Scientist: The target is a DUF5640 domain-containing protein from Bacilli, possibly just one domain of it: MSCFAFFTIFLLTACGASTQDNLQSQKWNVVATNGEAYTASFGQDTITFTFAGISMGFSYSIDGDVLTMERQDSDEGPISFNIEKNSDEYTFTAQTEDVKDQYGDLTLSEAK

The starting binder is a nanobody, numbered sequentially rather than by an antibody scheme: EVQLVESGGGLVQAGGSLRLSCVASGIDFKFNQVAWYRQPPGNERDWVATIFLGASFLADSVKGRFTVSRDNAKNTLYLQMNSLEPEDTATYYCWDYENEIWGQGTLVTVSS

Predicted structure:
């Protein structure tokens, strides 16, 4: 997303969309190495994963290239991925073996 | 070749219990989503239970009476059915969402 080109001092800091802004701008098709496929919608503080009419919500934050999420209704610990963008896709690579076993590595592509 | 084989069905009195198994070959449940459906006599197949991102989801009509679980080492999906009612009489099927394959089904008959 391009910044406006007008001449102000604050203009210097208003360029480009963040990763979080881009993820929030649309729905994503997710294919995971754990064998699951679903859709993802990124809200302000929550990711919703939807499969066959079933939705699960996770609170999330992004710090640099790291996404951390937690299930909203569980004491399960934080779930972290490394984010990489490749063209129009994102790859979320699990940071731990436990996360990879349960959630997999994720490939997100634009829905439709 | 992908196959799903259900077993554990039979004739049981109301109030009884049964445990169904769905064993897969040619796929790894770690990499595929599989769910339980049932088809009552003369009716369409209805969704019963699935596991999504490690959490169990069940149809309202069976909540509190049925439990779904998965054993990835045995490549098996289970359905524990308790407090069975005559309305639970159906052929129970596994469905693999990715390959769009049904098992052959296992008949459960609940007598009053």
């Amino acid at each position: 997303m391009s910044c406006f080109a007008f001449f102000t001092i604050f203009l210097l800091t208003a360029c480009g969309a963040s990763t979080q802004d881009n993820l929030q701008s649309q729905k994503w098709n997710v294919v995971a190495t754990n064998g699951e496929a679903y859709t993802a919608s990124f809200g302000q503080d929550t990711i919703t994963f939807t499969f066959a009419g079933i939705s699960m919500g996770f609170s999330y934050s992004i710090d640099g290239d790291v996404l951390t999420m937690e299930r909203q209704d569980s004491d399960e610990g934080p779930i972290s991925f490394n984010i990489e963008k490749n063209s129009d896709e994102y790859t979320f690579t699990a940071q731990t073996e436990d996360v990879k076993d349960q959630y997999g590595d994720l490939t997100l592509s634009e829905a439709k | 070749e992908v196959q799903l084989v259900e077993s554990g069905g039979g004739l049981v009195q109301a109030g009884g219990s049964l445990r169904l198994s769905c064993v897969a070959s040619g796929i790894d449940f770690k990499f595929n989503q599989v769910a339980w459906y049932r088809q009552p006599p003369g009716n369409e197949r209805d969704w019963v239970a699935t596991i999504f991102l490690g959490a169990s989801f069940l149809a309202d009509s069976v909540k509190g009476r049925f439990t779904v679980s998965r054993d990835n080492a045995k490549n098996t999906l289970y359905l524990q059915m308790n407090s069975l009612e005559p309305e639970d009489t159906a052929t129970y099927y596994c469905w693999d969402y990715e390959n769009e394959i049904w098992g052959q089904g296992t008949l459960v008959t609940v007598s009053s």

How does it sit?

Colleague: Every structure and outcome here is computed, and none is measured. The binder's CDR2 residues Phe52, Leu53, Ala55 and Phe57 cover a largely hydrophobic patch on the target's strands, including Tyr38, Phe49, Phe51, Ile54 and Met56. Framework Trp47 and CDR3's Tyr97 flank them, while CDR1 meets the target from Asn34 to Ala37. Each mutant is compared with the template, the best design so far.

Scientist: The binder's Phe31 rests against target Asn34 and Gly35. Is phenylalanine 31 to asparagine a gain, a loss or neutral?

Colleague: Neutral, as predicted, so the template stands. The asparagine only grazes target Thr33 and Gly35, which suggests the ring contributes little.

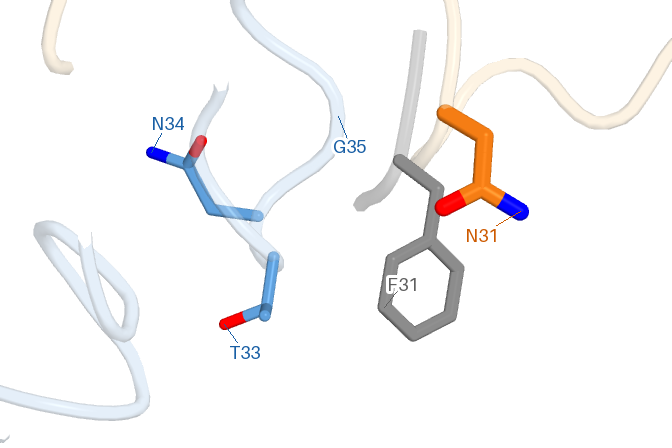
Phenylalanine 31 to asparagine, with the old side chain gray, the new one orange, and target Thr33, Asn34 and Gly35 blue. In every panel, a dashed line is a polar contact in that particular model; the text follows the consensus of the predictions, so the two can differ.

Scientist: Leu53 contacts target Tyr38, Phe49, Met56, Phe58 and Tyr103, and its backbone hydrogen-bonds to Glu36. Does leucine 53 to lysine weaken the interaction?

Colleague: Yes, the predicted interaction is far weaker, and no reliable pose emerges. Burying a charge among those nonpolar groups is probably costly.

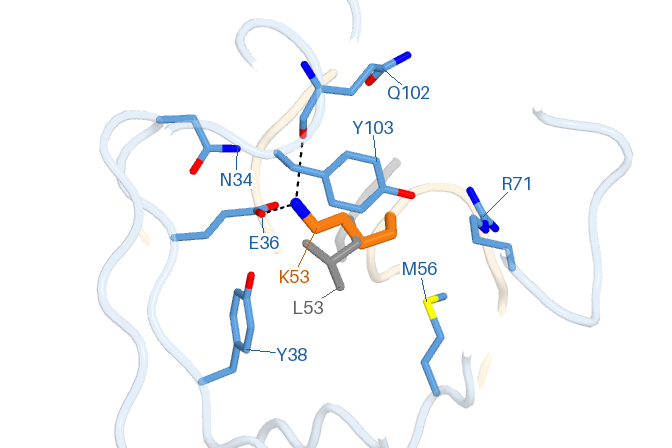
Leucine 53 to lysine, with target Glu36, Tyr38, Met56 and Tyr103.

Scientist: Take asparagine 32 to arginine with glutamate 100 to lysine. Asn32 brushes target Gly35, and Glu100 has no lasting contact. Do they improve the fit?

Colleague: Yes, predicted binding improves, and both enter the template. Arg32 only skims target Asn34 and Gly35, and Lys100 makes no lasting contact, so the contacts don't explain it. Added positive charge may suit this acidic target, but neither replacement can be singled out.

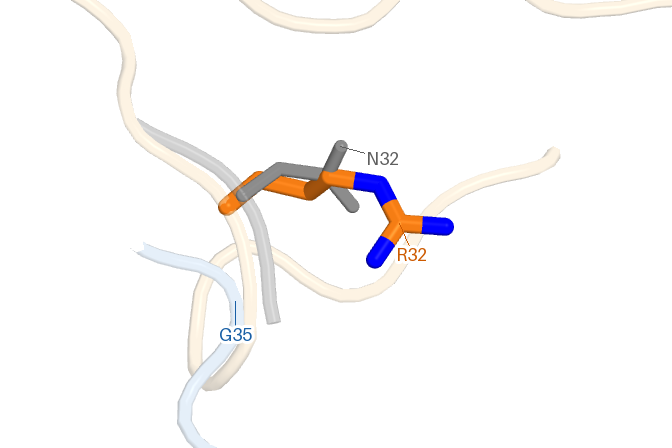
Asparagine 32 to arginine, with target Gly35.

Scientist: How would you classify leucine 53 to phenylalanine with tyrosine 97 to histidine? Leu53 fills its hydrophobic pocket, and Tyr97 lies against target Phe51 and Ala52.

Colleague: Strongly affinity-reducing in the prediction, with no dependable placement. Phenylalanine may crowd the pocket, or histidine may offer too little nonpolar surface.

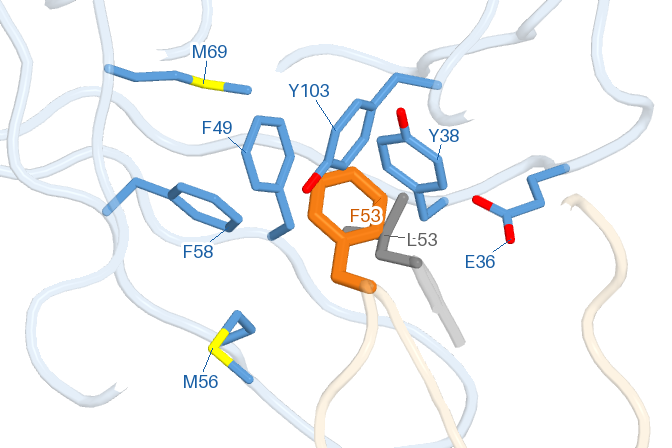
Leucine 53 to phenylalanine, with target Tyr38, Phe49, Met56, Phe58 and Tyr103.

Scientist: Gln33 touches target Glu36 and Phe51 and hydrogen-bonds to Ala37's backbone. Phe57 covers target Ile54 and Met56. Is the complex favoured by glutamine 33 to methionine plus phenylalanine 57 to methionine?

Colleague: It is predicted to be heavily disfavoured. Met33 keeps the packing but loses the hydrogen bond, and Met57 reaches only target Ile54. Either loss could be responsible.

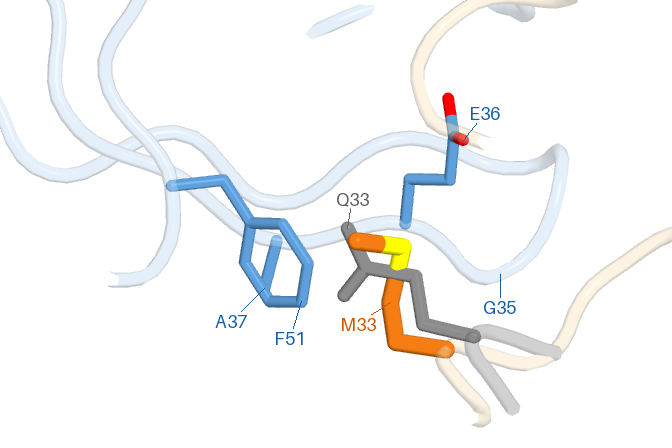
Glutamine 33 to methionine, with target Glu36, Ala37 and Phe51.

Scientist: Would tyrosine 97 to leucine, giving up the ring that meets target Phe51 and Ala52, beat the template?

Colleague: Probably not; it is expected to fall far short. Leucine still touches Phe51 but misses Ala52, so hydrophobicity alone seems insufficient.

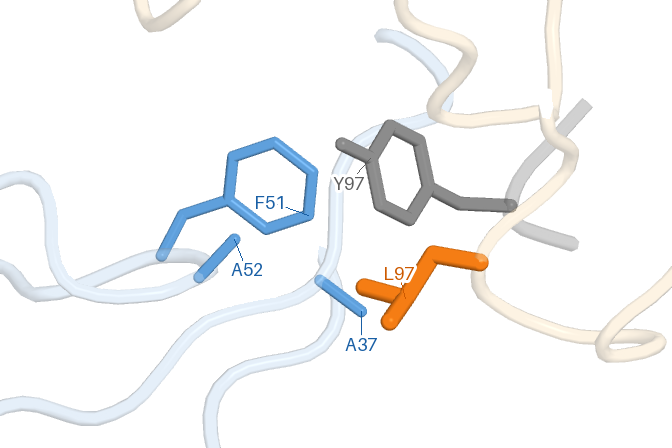
Tyrosine 97 to leucine, with target Phe51 and Ala52.

Scientist: And tyrosine 97 to alanine, beside the same target residues: gain, loss or neutral?

Colleague: A large predicted loss. Again the Phe51 contact survives and the Ala52 contact goes. Tyrosine's broad ring probably spans both in a way these aliphatic side chains cannot.

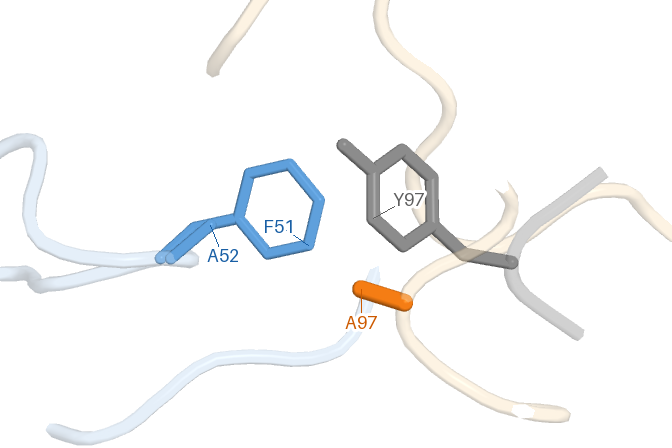
Tyrosine 97 to alanine, with target Phe51 and Ala52.

Scientist: Now combine arginine 32 to glutamine, glutamine 33 to isoleucine, threonine 50 to valine and phenylalanine 52 to leucine. Arg32 skims target Asn34 and Gly35, Gln33 bonds to Ala37, and the binder's Thr50 grazes Phe51 and Ile54. Phe52 lies against target Tyr38, Phe49, Thr50, Phe51 and Met56. Does the interaction weaken?

Colleague: Yes, sharply in the model, which finds no convincing pose. Removing the central ring and Gln33's polar group are plausible causes, though they can't be separated from the other replacements.

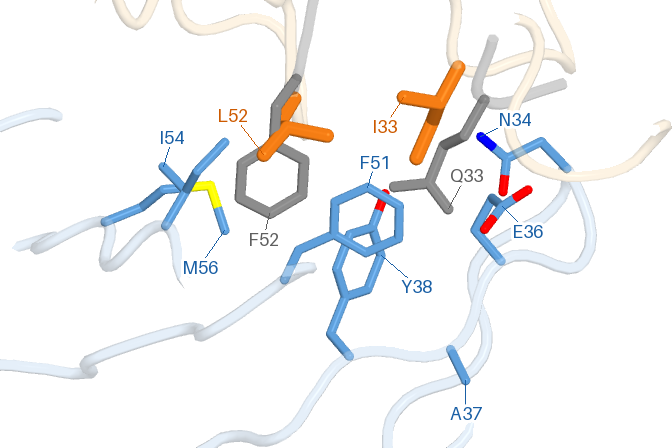
Phenylalanine 52 to leucine and glutamine 33 to isoleucine, with target Glu36, Ala37, Tyr38 and Phe51.

Scientist: What about lysine 30 to leucine, phenylalanine 31 to isoleucine, phenylalanine 52 to tyrosine and glycine 54 to leucine? Lys30 brushes target Asn34, Phe31 leans on it, Phe52 covers the hydrophobic patch, and Gly54 has no stable partner. Is the fit better?

Colleague: No, predicted binding is much worse, and the placement is uncertain. Tyrosine might bury a hydroxyl unfavourably, or Leu54 might dislike its polar surroundings, but the cause is unresolved.

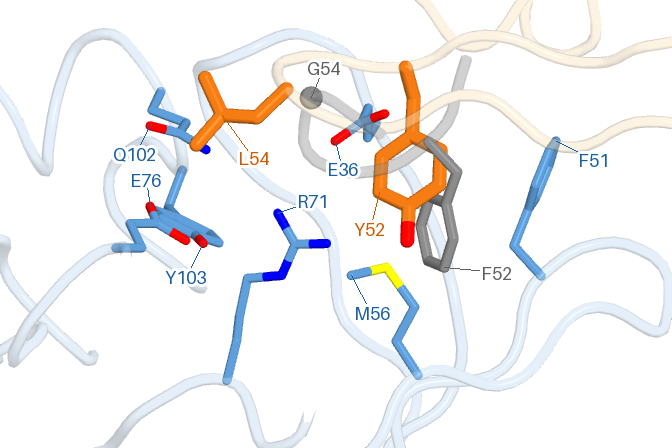
Glycine 54 to leucine and phenylalanine 52 to tyrosine, overlaid on the template's pose, with target Glu36, Phe51, Arg71 and Tyr103.

Scientist: Gln33 bonds to target Ala37, and Phe57 covers Ile54 and Met56. How does glutamine 33 to arginine with phenylalanine 57 to tyrosine affect affinity?

Colleague: It markedly reduces predicted affinity. Tyr57 keeps both contacts, while Arg33 touches target Glu36 and Phe51 without a hydrogen bond. That points tentatively to position 33, although the new hydroxyl could also matter.

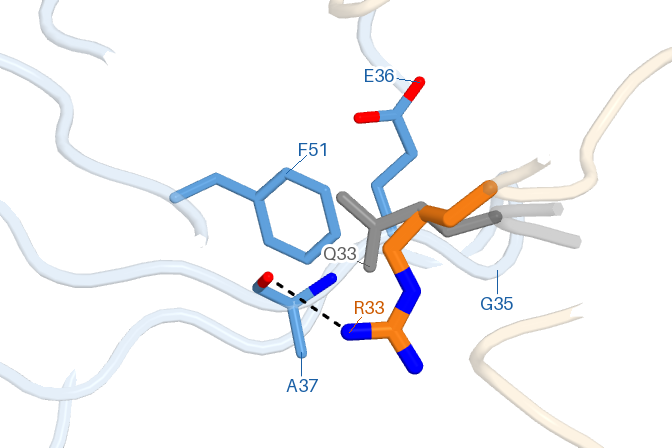
Glutamine 33 to arginine, with target Glu36, Ala37 and Phe51.

Scientist: Does leucine 53 to valine, in the pocket around target Tyr38, Phe49 and Met56, favour or disfavour the complex?

Colleague: It strongly disfavours it in the prediction, leaving no trustworthy pose. Valine is nonpolar but shorter and branched nearer the backbone, so the pocket seems to select for shape too.

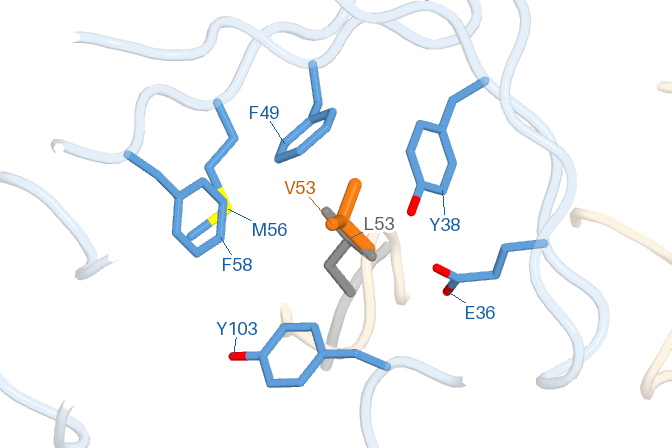
Leucine 53 to valine, with target Tyr38, Phe49, Met56, Phe58 and Tyr103.

Scientist: Leu53 occupies that pocket, and Ala55 touches target Met56. Would leucine 53 to aspartate with alanine 55 to arginine outdo the template?

Colleague: Probably not; it is predicted to trail badly, without a settled position. Aspartate would bring negative charge into a greasy site near target Glu36. Arginine's own effect is unknown.

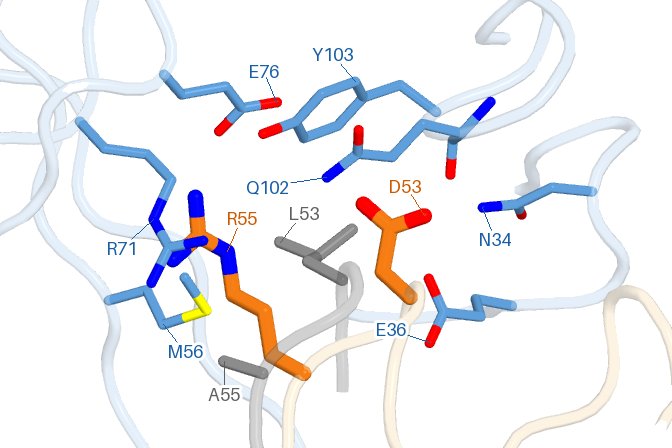
Leucine 53 to aspartate and alanine 55 to arginine, overlaid on the template's pose, with target Glu36, Met56 and Tyr103.

Scientist: Consider glutamine 33 to asparagine, phenylalanine 52 to glutamine, leucine 53 to alanine and tyrosine 97 to tryptophan. The originals hold target Ala37, the hydrophobic patch, the pocket, and Phe51 with Ala52, respectively. What label fits?

Colleague: A large predicted loss, with no credible binding arrangement. Stripping nonpolar surface from both 52 and 53 is a likely cause, so this says little about Asn33 or Trp97.

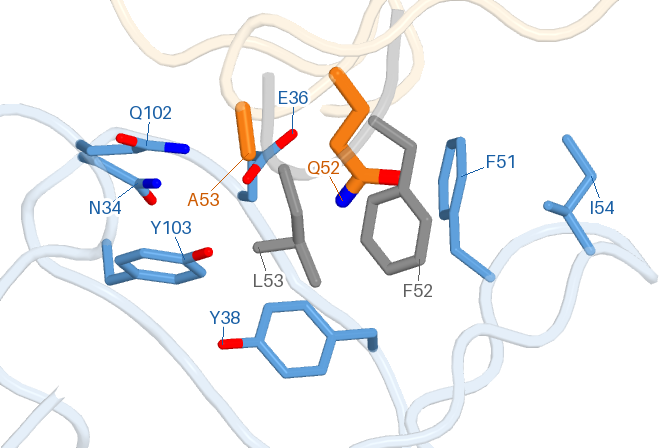
Phenylalanine 52 to glutamine and leucine 53 to alanine, overlaid on the template's pose, with target Tyr38, Phe51, Ile54 and Tyr103.

Scientist: The binder's Gly54 has no consistent target contact. Does glycine 54 to asparagine weaken the interaction?

Colleague: No, the modelled interaction tightens, and Asn54 joins the template. It lightly touches target Arg71, Gln102 and Tyr103. A small amide may suit that polar rim, though such faint contacts are only a partial explanation.

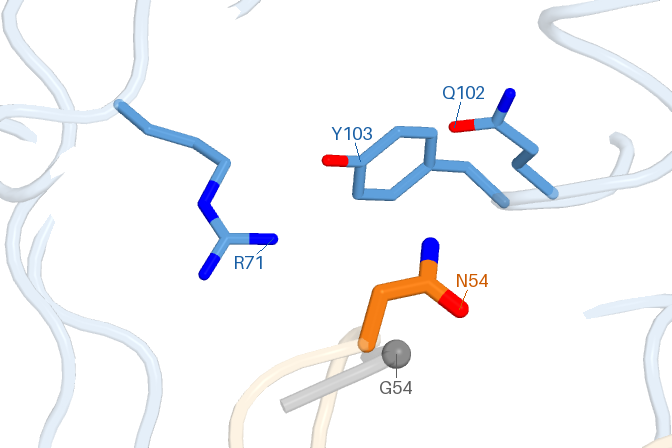
Glycine 54 to asparagine, with target Arg71, Gln102 and Tyr103.

Scientist: Phe52 meets target Tyr38, Phe49, Thr50, Phe51 and Met56. Does phenylalanine 52 to tryptophan improve complementarity?

Colleague: No, predicted binding worsens greatly. Tryptophan keeps those contacts and adds target Ile54, which the binder's Thr50 now also presses against. But Leu53 loses target Phe58, and Ala55 loses Met56. The larger ring may shift the loop without adequate compensation.

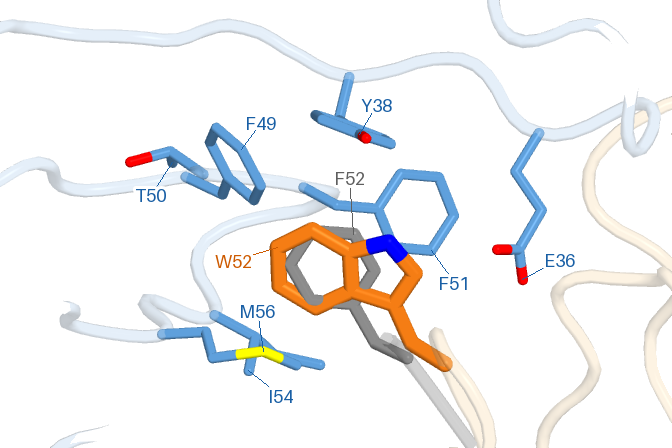
Phenylalanine 52 to tryptophan, with target Tyr38, Phe49, Phe51, Ile54 and Met56.

Scientist: How would you classify phenylalanine 31 to asparagine, glutamine 33 to serine, phenylalanine 52 to tryptophan and glutamate 98 to arginine together? In this template Phe31 and Glu98 lack steady contacts, Gln33 bonds to target Ala37, and Phe52 covers the patch.

Colleague: Affinity-enhancing, as predicted, and all are kept. Asn31 hydrogen-bonds to target Asp101's backbone. Ser33 gives up Ala37 but bonds to Glu36 through both backbone and side chain. Arg98 forms a salt bridge with Glu36 and bonds to the backbones of Asn34 and Gly35. Trp52 adds target Ile54 and Ser55, and the binder's Thr50 again meets Ile54.

The Phe58 and Met56 losses recur, and Leu53 also loses its bond to Glu36. Since Trp52 alone fares badly and Asn31 alone is neutral in the starting design, the new polar network may be what compensates, but no single replacement can take the credit.

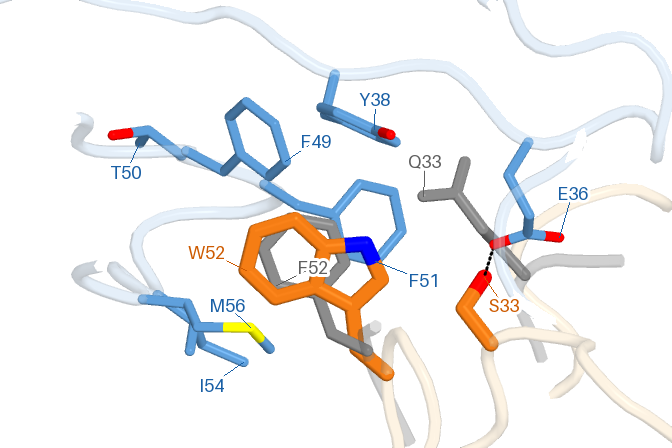
Phenylalanine 52 to tryptophan and glutamine 33 to serine, with target Glu36, Tyr38, Phe51, Ile54 and Met56.

Scientist: Which design is best overall?

Colleague: That last mutant, with a confidently modelled interface and far better predicted binding than the start. It carries Asn31, Arg32, Ser33, Trp52, Asn54, Arg98 and Lys100: EVQLVESGGGLVQAGGSLRLSCVASGIDFKNRSVAWYRQPPGNERDWVATIWLNASFLADSVKGRFTVSRDNAKNTLYLQMNSLEPEDTATYYCWDYRNKIWGQGTLVTVSS

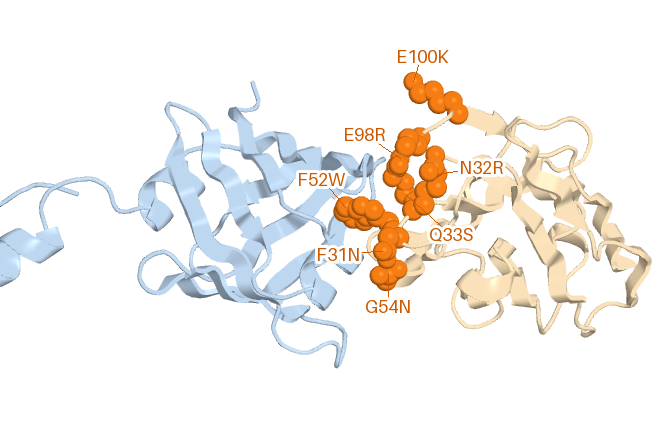
The whole final complex, with the target pale blue, the binder pale orange, and side chains that differ from the start as orange spheres.

Scientist: So what does this target want from a binder?

Colleague: The predictions favour a closely fitted hydrophobic core. That means leucine at binder position 53, an aromatic ring at 52, and tyrosine at 97 across target Phe51 and Ala52. Trp47 and Phe57 cover target Ile54, though neither is tested alone.

Around that core, they favour polar partners: Ser33 and Arg98 for target Glu36, Asn31 and a Lys30 salt bridge for Asp101, and asparagine at 54. Arg32 and Lys100 help as a pair.

They argue against charge or a different shape at 53, aliphatic residues at 97, and tryptophan at 52 without its accompanying replacements. Less certainly, they disfavour a residue at 33 that forms no hydrogen bond with the target.